# Exploring a nanobody interface by side-chain replacement

The target is bacterial malonyl-(acyl-carrier protein) O-methyltransferase.

Target sequence: MAAERIFDDWPDRYDRWFETPIGRLVRAFEGELVLEMLAPRPGERILDVGCGTGIFTADILARGASVVGLDISLPMLRRAQRRAGTAPFAAVAGDMARLPMADSSFDRVASITAIEFFRDGAAAVAELFRVARPGAVIVVASLNRLSPWAERRKAQGQSGEKPIFRDAVFRSPAELLACAPVPGEARTAIHFLKDEDPERAGALEAQGRAERRETGAFVAVRWVKP

Starting nanobody, numbered sequentially along the chain: EVQLVESGGGLVQAGGSLRLSCAASGFTISGLILTWYRQAPGKEREWVAAIIFGGKLLYADSVKGRFTISRDNSKNTVYLQMNSLKPEDTAVYYCNVLVIYGWYEEEDYWGQGTQVTVSS

Co-folded model of the target and the binder:
């Protein structure tokens, strides 16, 4: 009991940021963009690579799809399983670099805020394409290198202050698109600063979307597997 | 509530070895980013070794091949094995745990430090 609660504490704290006024909006706007680009259909079997605590998994499940969620962190997967409840979700511990899935076995594939850990983005995306069936939609999303939100992380990496930020790779929309050898489309969300007034963030977001800005903090790209 | 307690520091002659321990309480370290930092007098704090997501190990160039970071999840403890110590390794060594909330927010937790002194 106590050990299990201590063991799960950090994934619960991870979710709590997304329940703050700004975090809630970030989660909503990112979820909207992911769902628009991924376009899950009822009955589909979808892979969520780097699923974490299942925040986006829950959005996909709500569209009537079944989800296989892959993450390297068992504590994150346990939280994702709790969030999914009785919905058709299966958790798999594994590494995005070598997916433990067969070729052409998923109707759609998503990977959200995981590709930053891989210097060879093309190799990582190739694994996503491998497990997707022909005609499948593949969506990859990450922190946008062109955004003000990324500037702080890059400075932390360059100064040597936090080694994780030196090791992470943040890509622009064009760089992310270039990770696959087929044409795709890129869109961004989160067109407001981190310290923005939550009551104004919606209007700023709508404006950034209407202007098709490439500097939103969250970049998502979409490909279709030939 | 959340605590990190370093131990294992001390005085050692150049060429010697020390093993630092960092015991965590109030949370589990499994799956978290774990980093050893050091700060010599009059210098800025610098990282020396880290365990990041996926169990990937990172080392600063100045310590590669001499230092080894590891963890024991059953003891909720992270270690720094320091071999072939040099006088320039003299510093207070700090244990750090980092929690990242997406790429937008983070929290980190620090121990109080343990002194390592390497005599020539």
């Amino acid at each position: 009991m106590a050990a299990e609660r201590i063991f799960d504490d950090w994934p619960d704290r991870y979710d709590r940021w997304f329940e703050t006024p700004i975090g809630r909006l970030v989660r909503a706007f990112e979820g909207e963009l992911v769902l628009e680009m991924l376009a899950p259909r009822p009955g589909e079997r979808i892979l969520d690579v780097g699923c974490g605590t299942g925040i986006f998994t829950a959005d996909i499940l709500a569209r009537g799809a079944s989800v296989v969620g892959l993450d390297i962190s068992l504590p994150m997967l346990r939280r994702a399983q709790r969030r999914a409840g009785t919905a058709p979700f299966a958790a798999v511990a594994g590494d995005m670099a070598r997916l433990p899935m067969a070729d052409s076995s998923f109707d759609r594939v998503a990977s959200i805020t995981a590709i930053e850990f891989f210097r060879d983005g093309a190799a990582a995306v190739a694994e996503l394409f491998r497990v997707a069936r022909p005609g499948a939609v593949i969506v990859v999303a990450s922190l946008n290198r062109l955004s003000p939100w990324a500037e702080r992380r890059k400075a932390q990496g360059q100064s040597g202050e936090k080694p994780i930020f030196r090791d992470a790779v943040f890509r622009s929309p064009a760089e992310l698109l270039a990770c696959a050898p087929v044409p795709g489309e890129a869109r961004t969300a989160i067109h407001f600063l981190k310290d923005e007034d939550p009551e104004r963030a919606g209007a700023l977001e709508a404006q950034g979307r209407a202007e098709r800005r490439e500097t939103g903090a969250f970049v998502a790209v979409r490909w279709v597997k030939p | 509530e959340v605590q990190l307690v370093e131990s294992g520091g001390g005085l050692v002659q150049a060429g010697g070895s020390l093993r630092l321990s960092c015991a965590a309480s109030g949370f589990t370290i499994s799956g978290l980013i774990l980093t050893w930092y050091r700060q010599a007098p009059g210098k800025e704090r610098e990282w020396v070794a880290a365990i990041i997501f996926g169990g990937k190990l990172l080392y600063a160039d100045s310590v590669k091949g001499r230092f080894t970071i590891s963890r024991d999840n059953s003891k909720n403890t992270v270690y720094l094995q320091m071999n072939s110590l040099k006088p320039e390794d003299t510093a207070v060594y700090y244990c750090n745990v980092l929690v990242i909330y997406g790429w937008y927010e983070e929290e980190d937790y620090w121990g109080q430090g343990t002194q390592v002194t390497v005599s020539s």

All structures and binding effects here are computed, not measured.

## Mutant 1

How do T35R and G102R affect the binder's recognition of the target?

Result: Predicted recognition suffers greatly, so the starting design remains the current lead. Binder Thr35 originally rests against target Pro163, and Gly102 grazes target Tyr14. The mutant cannot be placed reliably; two long, charged side chains may be hard to accommodate.

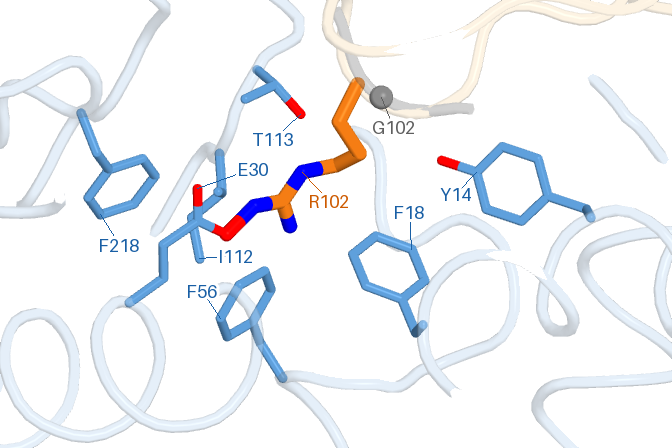
G102R is shown with the old residue gray, the new one orange, and target residues including Tyr14, Phe18 and Glu30 blue. In every panel, a dashed line is a polar contact in that particular model; the text follows the consensus of the predictions, so the two can differ.

## Mutant 2

Do Y59F and W103Y impair binding?

Result: No, predicted binding improves, and both replacements are kept. In CDR2, Phe59 turns a glancing contact with target Arg166 into a backbone hydrogen bond. In CDR3, Tyr103 retains a backbone bond to target Arg153 but gives up tryptophan's broad packing and its bond to target Glu116. These contacts do not readily explain the gain.

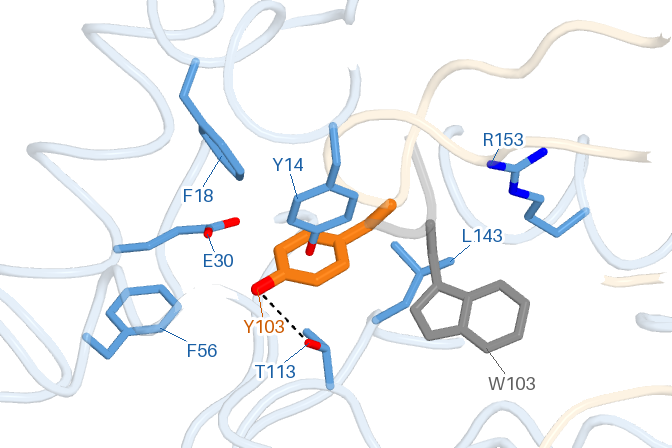
W103Y is shown with target Glu30, Thr113, Leu143 and Arg153.

## Mutant 3

What do G102Y and Y103F do to binding?

Result: They weaken predicted binding and are dropped. Tyr102 reaches well beyond glycine, contacting target Tyr14, Phe18 and Phe218 and hydrogen-bonding to target Glu30. Phe103 adds packing against target Phe117 and Leu143. The added contacts leave the loss unexplained.

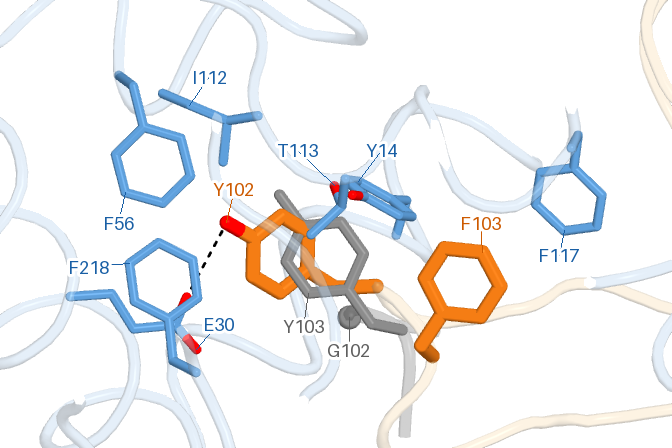
G102Y and Y103F appear among target Tyr14, Glu30, Phe117 and Phe218.

## Mutant 4

Does the Y101F mutant gain or lose affinity?

Result: It gains predicted affinity and becomes the current lead. This CDR3 ring stays against target Arg13 but exchanges target Trp17 for Tyr14, while binder Lys56 recovers a salt bridge to target Asp167. Removing the hydroxyl may let the ring settle better among aromatic neighbours.

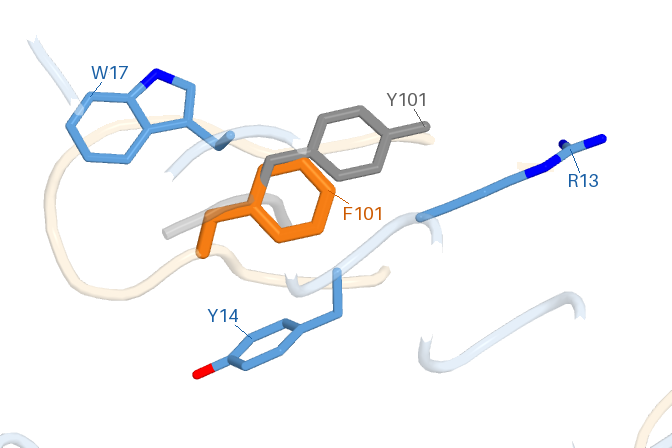
Y101F is shown beside target Arg13, Tyr14 and Trp17.

## Mutant 5

How does Y103F alone affect recognition?

Result: Predicted recognition suffers, so tyrosine stays. In the current lead, Tyr103 now hydrogen-bonds to target Glu30 and nestles among target Thr113, Leu143, Trp149, Ala217 and Phe218. Phenylalanine keeps only Thr113 and Leu143 of these partners, suggesting that the hydroxyl anchors the ring.

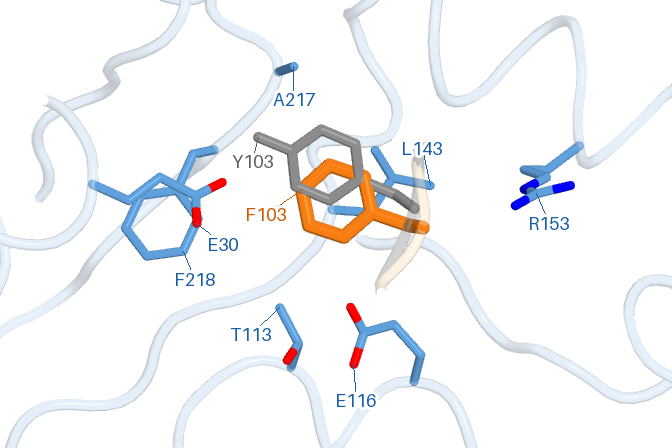
Y103F appears with target Glu30, Thr113, Leu143 and Phe218.

## Mutant 6

Do G31V and I52Y impair binding?

Result: Yes, predicted binding is severely impaired, and neither is kept. In CDR1, Val31 meets target Pro75, whereas glycine skimmed target Ile72 and Ser73. In CDR2, Tyr52 preserves contact with target Ile164 and adds hydrogen bonds to the target backbone there. Binder Phe53 loses Ile164, hinting that extra bulk disturbs the fit.

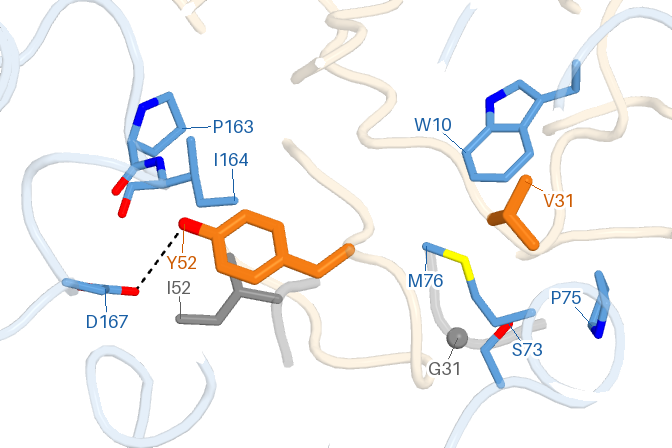
G31V and I52Y are shown with target Pro75, Pro163 and Ile164.

## Mutant 7

What does Y103W do to binding?

Result: It weakens predicted binding, and the current lead stands. Tryptophan packs widely, including against target Phe117, Phe165 and Phe170, and hydrogen-bonds to target Glu116 instead of Glu30. As with phenylalanine, binder Gly102 loses its backbone bond to target Arg153. Tyrosine's placement seems to matter more than ring size.

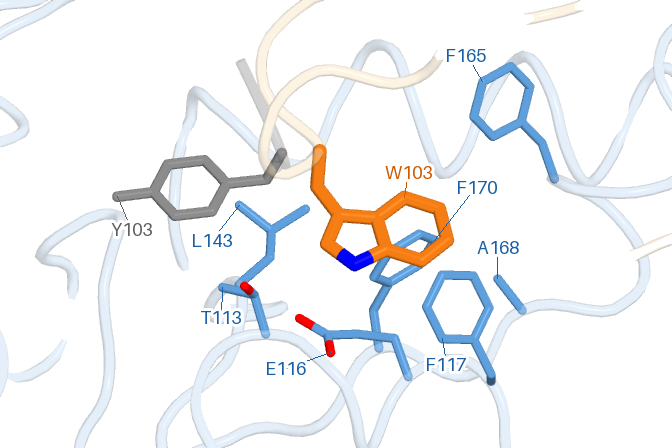
Y103W appears among target Glu116, Phe117, Phe165 and Phe170.

## Mutant 8

Does the mutant with Y104K and Y109A gain or lose affinity?

Result: Neither; predicted affinity is about the same, and the pair is not adopted. In CDR3, Lys104 replaces tyrosine's hydrogen bond to target Glu30 with a salt bridge, while still lying against target Trp17, Phe18, Val26 and Trp149. Ala109 gives up contact with target Trp10 and Arg13. Both replacements may be tolerated, or their effects may cancel.

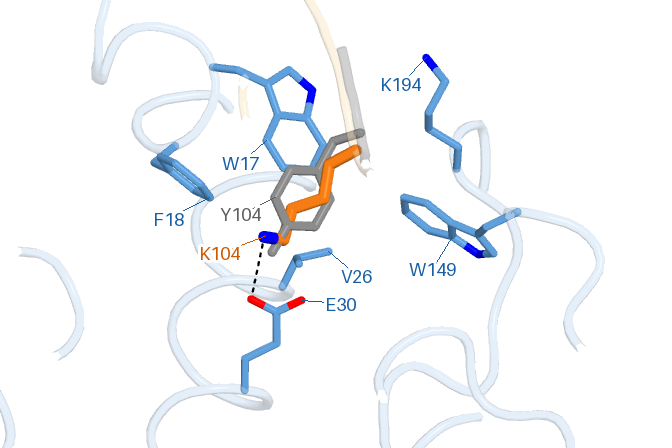
Y104K is shown with target Trp17, Phe18, Glu30 and Trp149.

## Mutant 9

What effect do I52L and G54F have on recognition?

Result: Predicted recognition improves, and both CDR2 replacements join the current lead. Leu52 keeps target Ile164 and also reaches Asp167. Phe54 lies against target Ile72, Asp95 and Phe118, where glycine offered almost nothing. Covering this partly hydrophobic patch plausibly helps, although the two contributions cannot be separated.

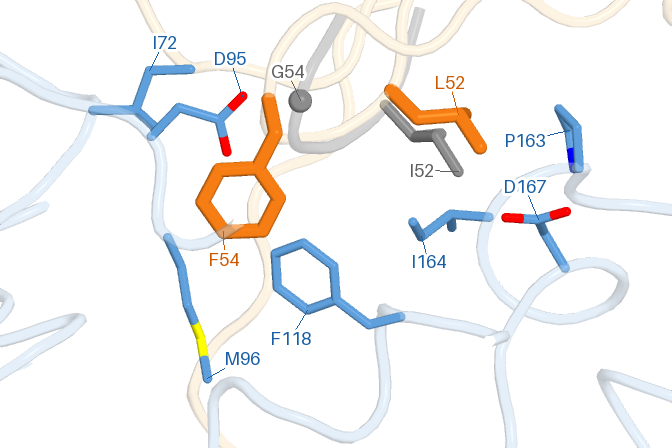
I52L and G54F appear with target Ile72, Asp95, Phe118, Ile164 and Asp167.

## Mutant 10

Do S30D and V99I impair binding?

Result: Yes, predicted binding falls sharply, and both are discarded. In CDR1, Asp30 presses against target Pro75, which serine only brushed, and forms a backbone bond to target Trp10. In CDR3, Ile99 contacts Trp10 as valine did. Partly burying a charge could be costly, but the contacts establish no cause.

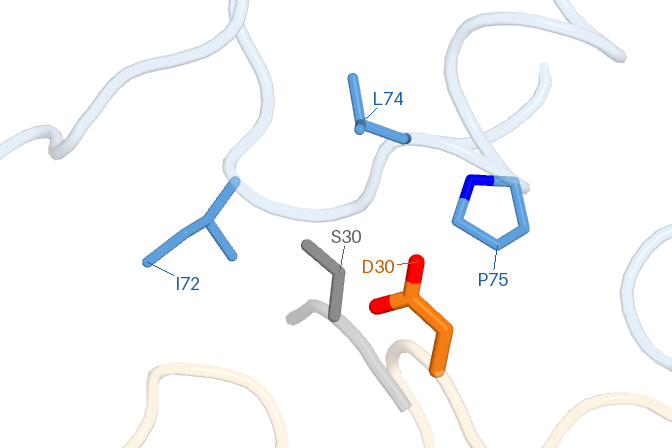
S30D is shown beside target Ile72, Leu74 and Pro75.

## Mutant 11

What do F27Y and L52P do to binding?

Result: They greatly weaken predicted binding and are dropped. In CDR1, Tyr27 engages target Ile6 and Asp9, whereas phenylalanine grazed target Phe7 and Asp8. Pro52 retains target Ile164 but loses Asp167. Proline restricts the backbone and lacks an amide hydrogen, so it may distort CDR2, though it is not tested alone.

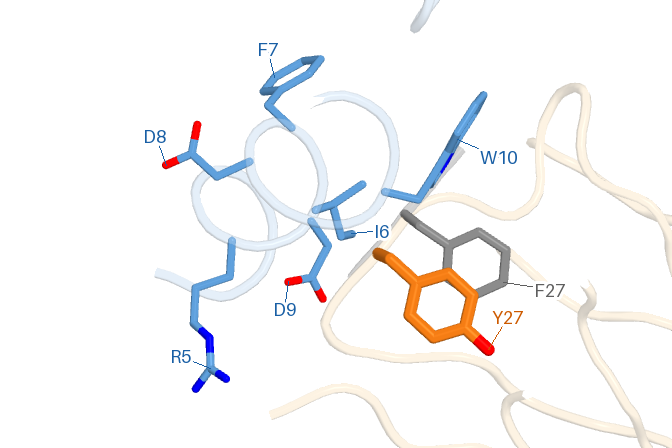
F27Y appears with target Ile6, Phe7, Asp8 and Asp9.

## Mutant 12

Does the T28S mutant gain or lose affinity?

Result: Neither; predicted affinity is essentially unchanged, and threonine stays. Thr28 in CDR1 makes a backbone hydrogen bond to target Asp8, while serine finds no lasting partner. That bond apparently contributes little.

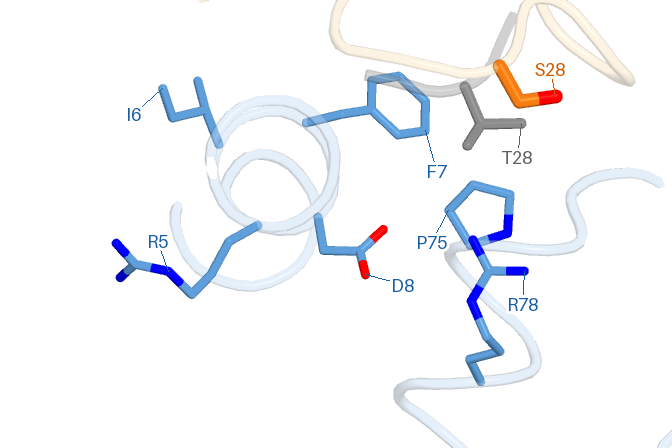
T28S is shown near target Phe7, Asp8 and Pro75.

## Mutant 13

How do F59Y and Y103W affect recognition?

Result: Predicted recognition suffers, so neither reversion is kept. Neither ring at binder position 59 holds a persistent target contact here. Trp103 again exchanges the hydrogen bond to target Glu30 for one to Glu116. Since Y103W alone is unfavourable in mutant 7, it is the likelier cause.

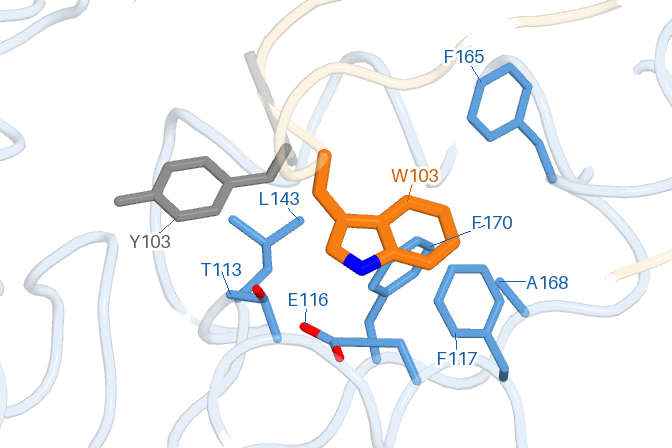
Y103W appears with target Glu116, Phe117, Leu143 and Phe170.

## Mutant 14

Does D108E impair binding?

Result: No, predicted binding is left intact, and the current lead stands. Asp108 in CDR3 forms a salt bridge with target Lys162, whereas the longer glutamate simply rests against it. That bridge seems dispensable, at least while the negative charge remains.

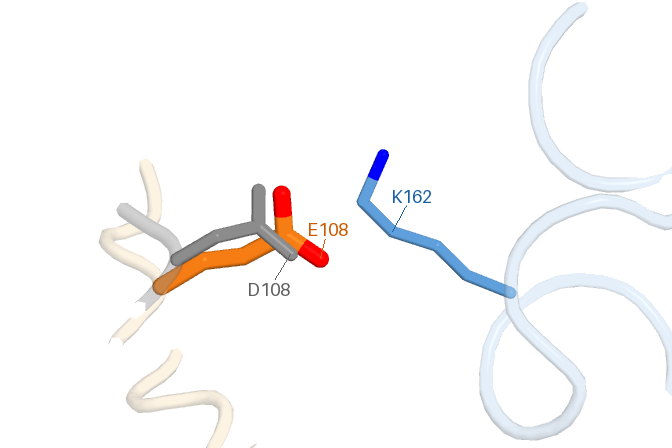
D108E is shown beside target Lys162.

## Mutant 15

What do I33T and L52I do to binding?

Result: They weaken predicted binding substantially and are discarded. Both binder positions still touch target Ile164, but Ile52 loses target Asp167. Earlier leads carry Ile52, so suspicion falls on placing a smaller, polar threonine from CDR1 against a hydrophobic partner, though the pair cannot prove this.

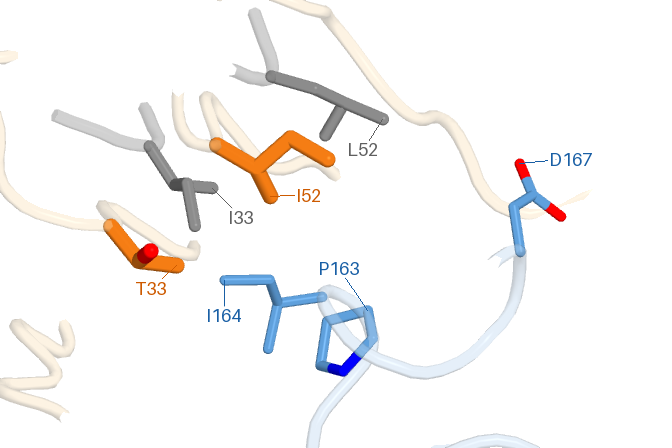
I33T and L52I appear with target Pro163, Ile164 and Asp167.

## Mutant 16

Does the mutant with F27L and F101D gain or lose affinity?

Result: It loses predicted affinity and is set aside. Leu27 reaches target Trp10, which Phe27 does not. However, Phe101's packing against target Trp10 and Tyr14 gives way to faint aspartate contacts. A short, charged side chain probably suits this aromatic surface poorly, though Leu27 may also contribute.

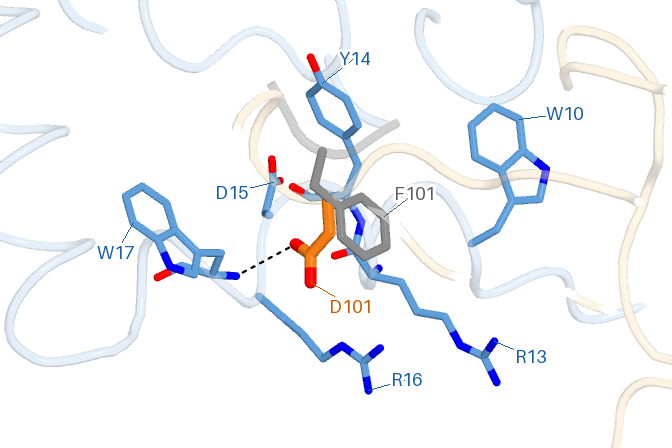
F101D is shown with target Trp10, Arg13, Tyr14 and Trp17.

## Mutant 17

What effect do E105M and E107Q have on recognition?

Result: Predicted recognition looks essentially the same, and the current lead is retained. These CDR3 replacements remove salt bridges to target Lys194 and Arg13, respectively. Met105 instead leans on target Trp17, while Gln107 only skims Arg13. Either the bridges add little or the new packing compensates.

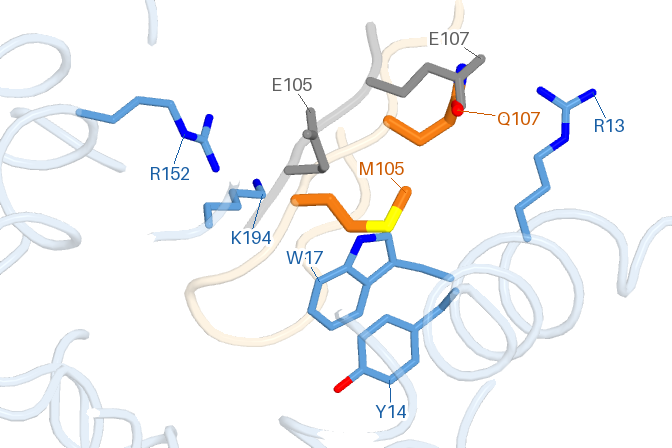
E105M and E107Q appear with target Arg13, Trp17 and Lys194.

## What the target wants from a binder

The best design is mutant 9, which carries I52L, G54F, Y59F, Y101F and W103Y and is predicted to bind far better than the starting nanobody.

Final sequence: EVQLVESGGGLVQAGGSLRLSCAASGFTISGLILTWYRQAPGKEREWVAAILFFGKLLFADSVKGRFTISRDNSKNTVYLQMNSLKPEDTAVYYCNVLVIFGYYEEEDYWGQGTQVTVSS

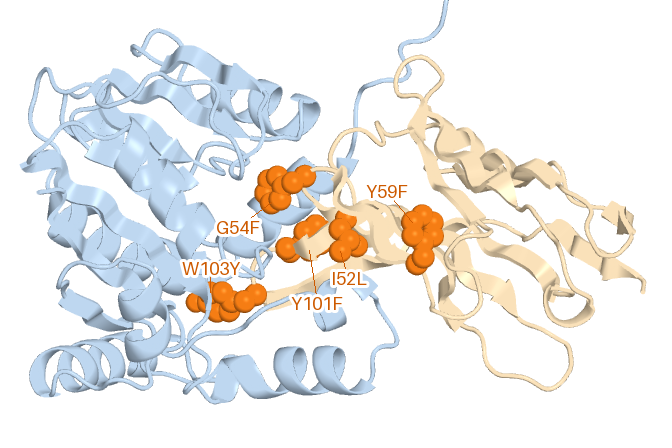
The final complex shows the target in pale blue, the binder in pale orange and the side chains that differ from the start as orange spheres.

The predictions favour an aromatic CDR3. The clearest preferences are Tyr103, whose hydroxyl can reach target Glu30, over phenylalanine or tryptophan, and Phe101 over tyrosine beside target Trp10 and Tyr14. Binder position 104 combines hydrophobic packing with a polar link to Glu30, which tyrosine supplies and lysine may too.

They also favour hydrophobic cover for target Pro163, Ile164 and Phe165, provided by binder residues including Ile33, Leu52, Phe53, Leu58 and Ile100. Leu52 is favoured together with Phe54, which extends the interface to target Ile72 and Phe118. Acidic binder residues 105 to 108 meet basic target residues, but positions 105, 107 and 108 tolerate the replacements tried, as does position 28.

The predictions disfavour designs with arginines at binder positions 35 and 102, tyrosine at 102, tyrosine or proline at 52, aspartate at 30 or 101, or threonine at 33, although each warning comes from paired replacements. Overall, they favour well-placed, chemically matched side chains over simply adding contacts.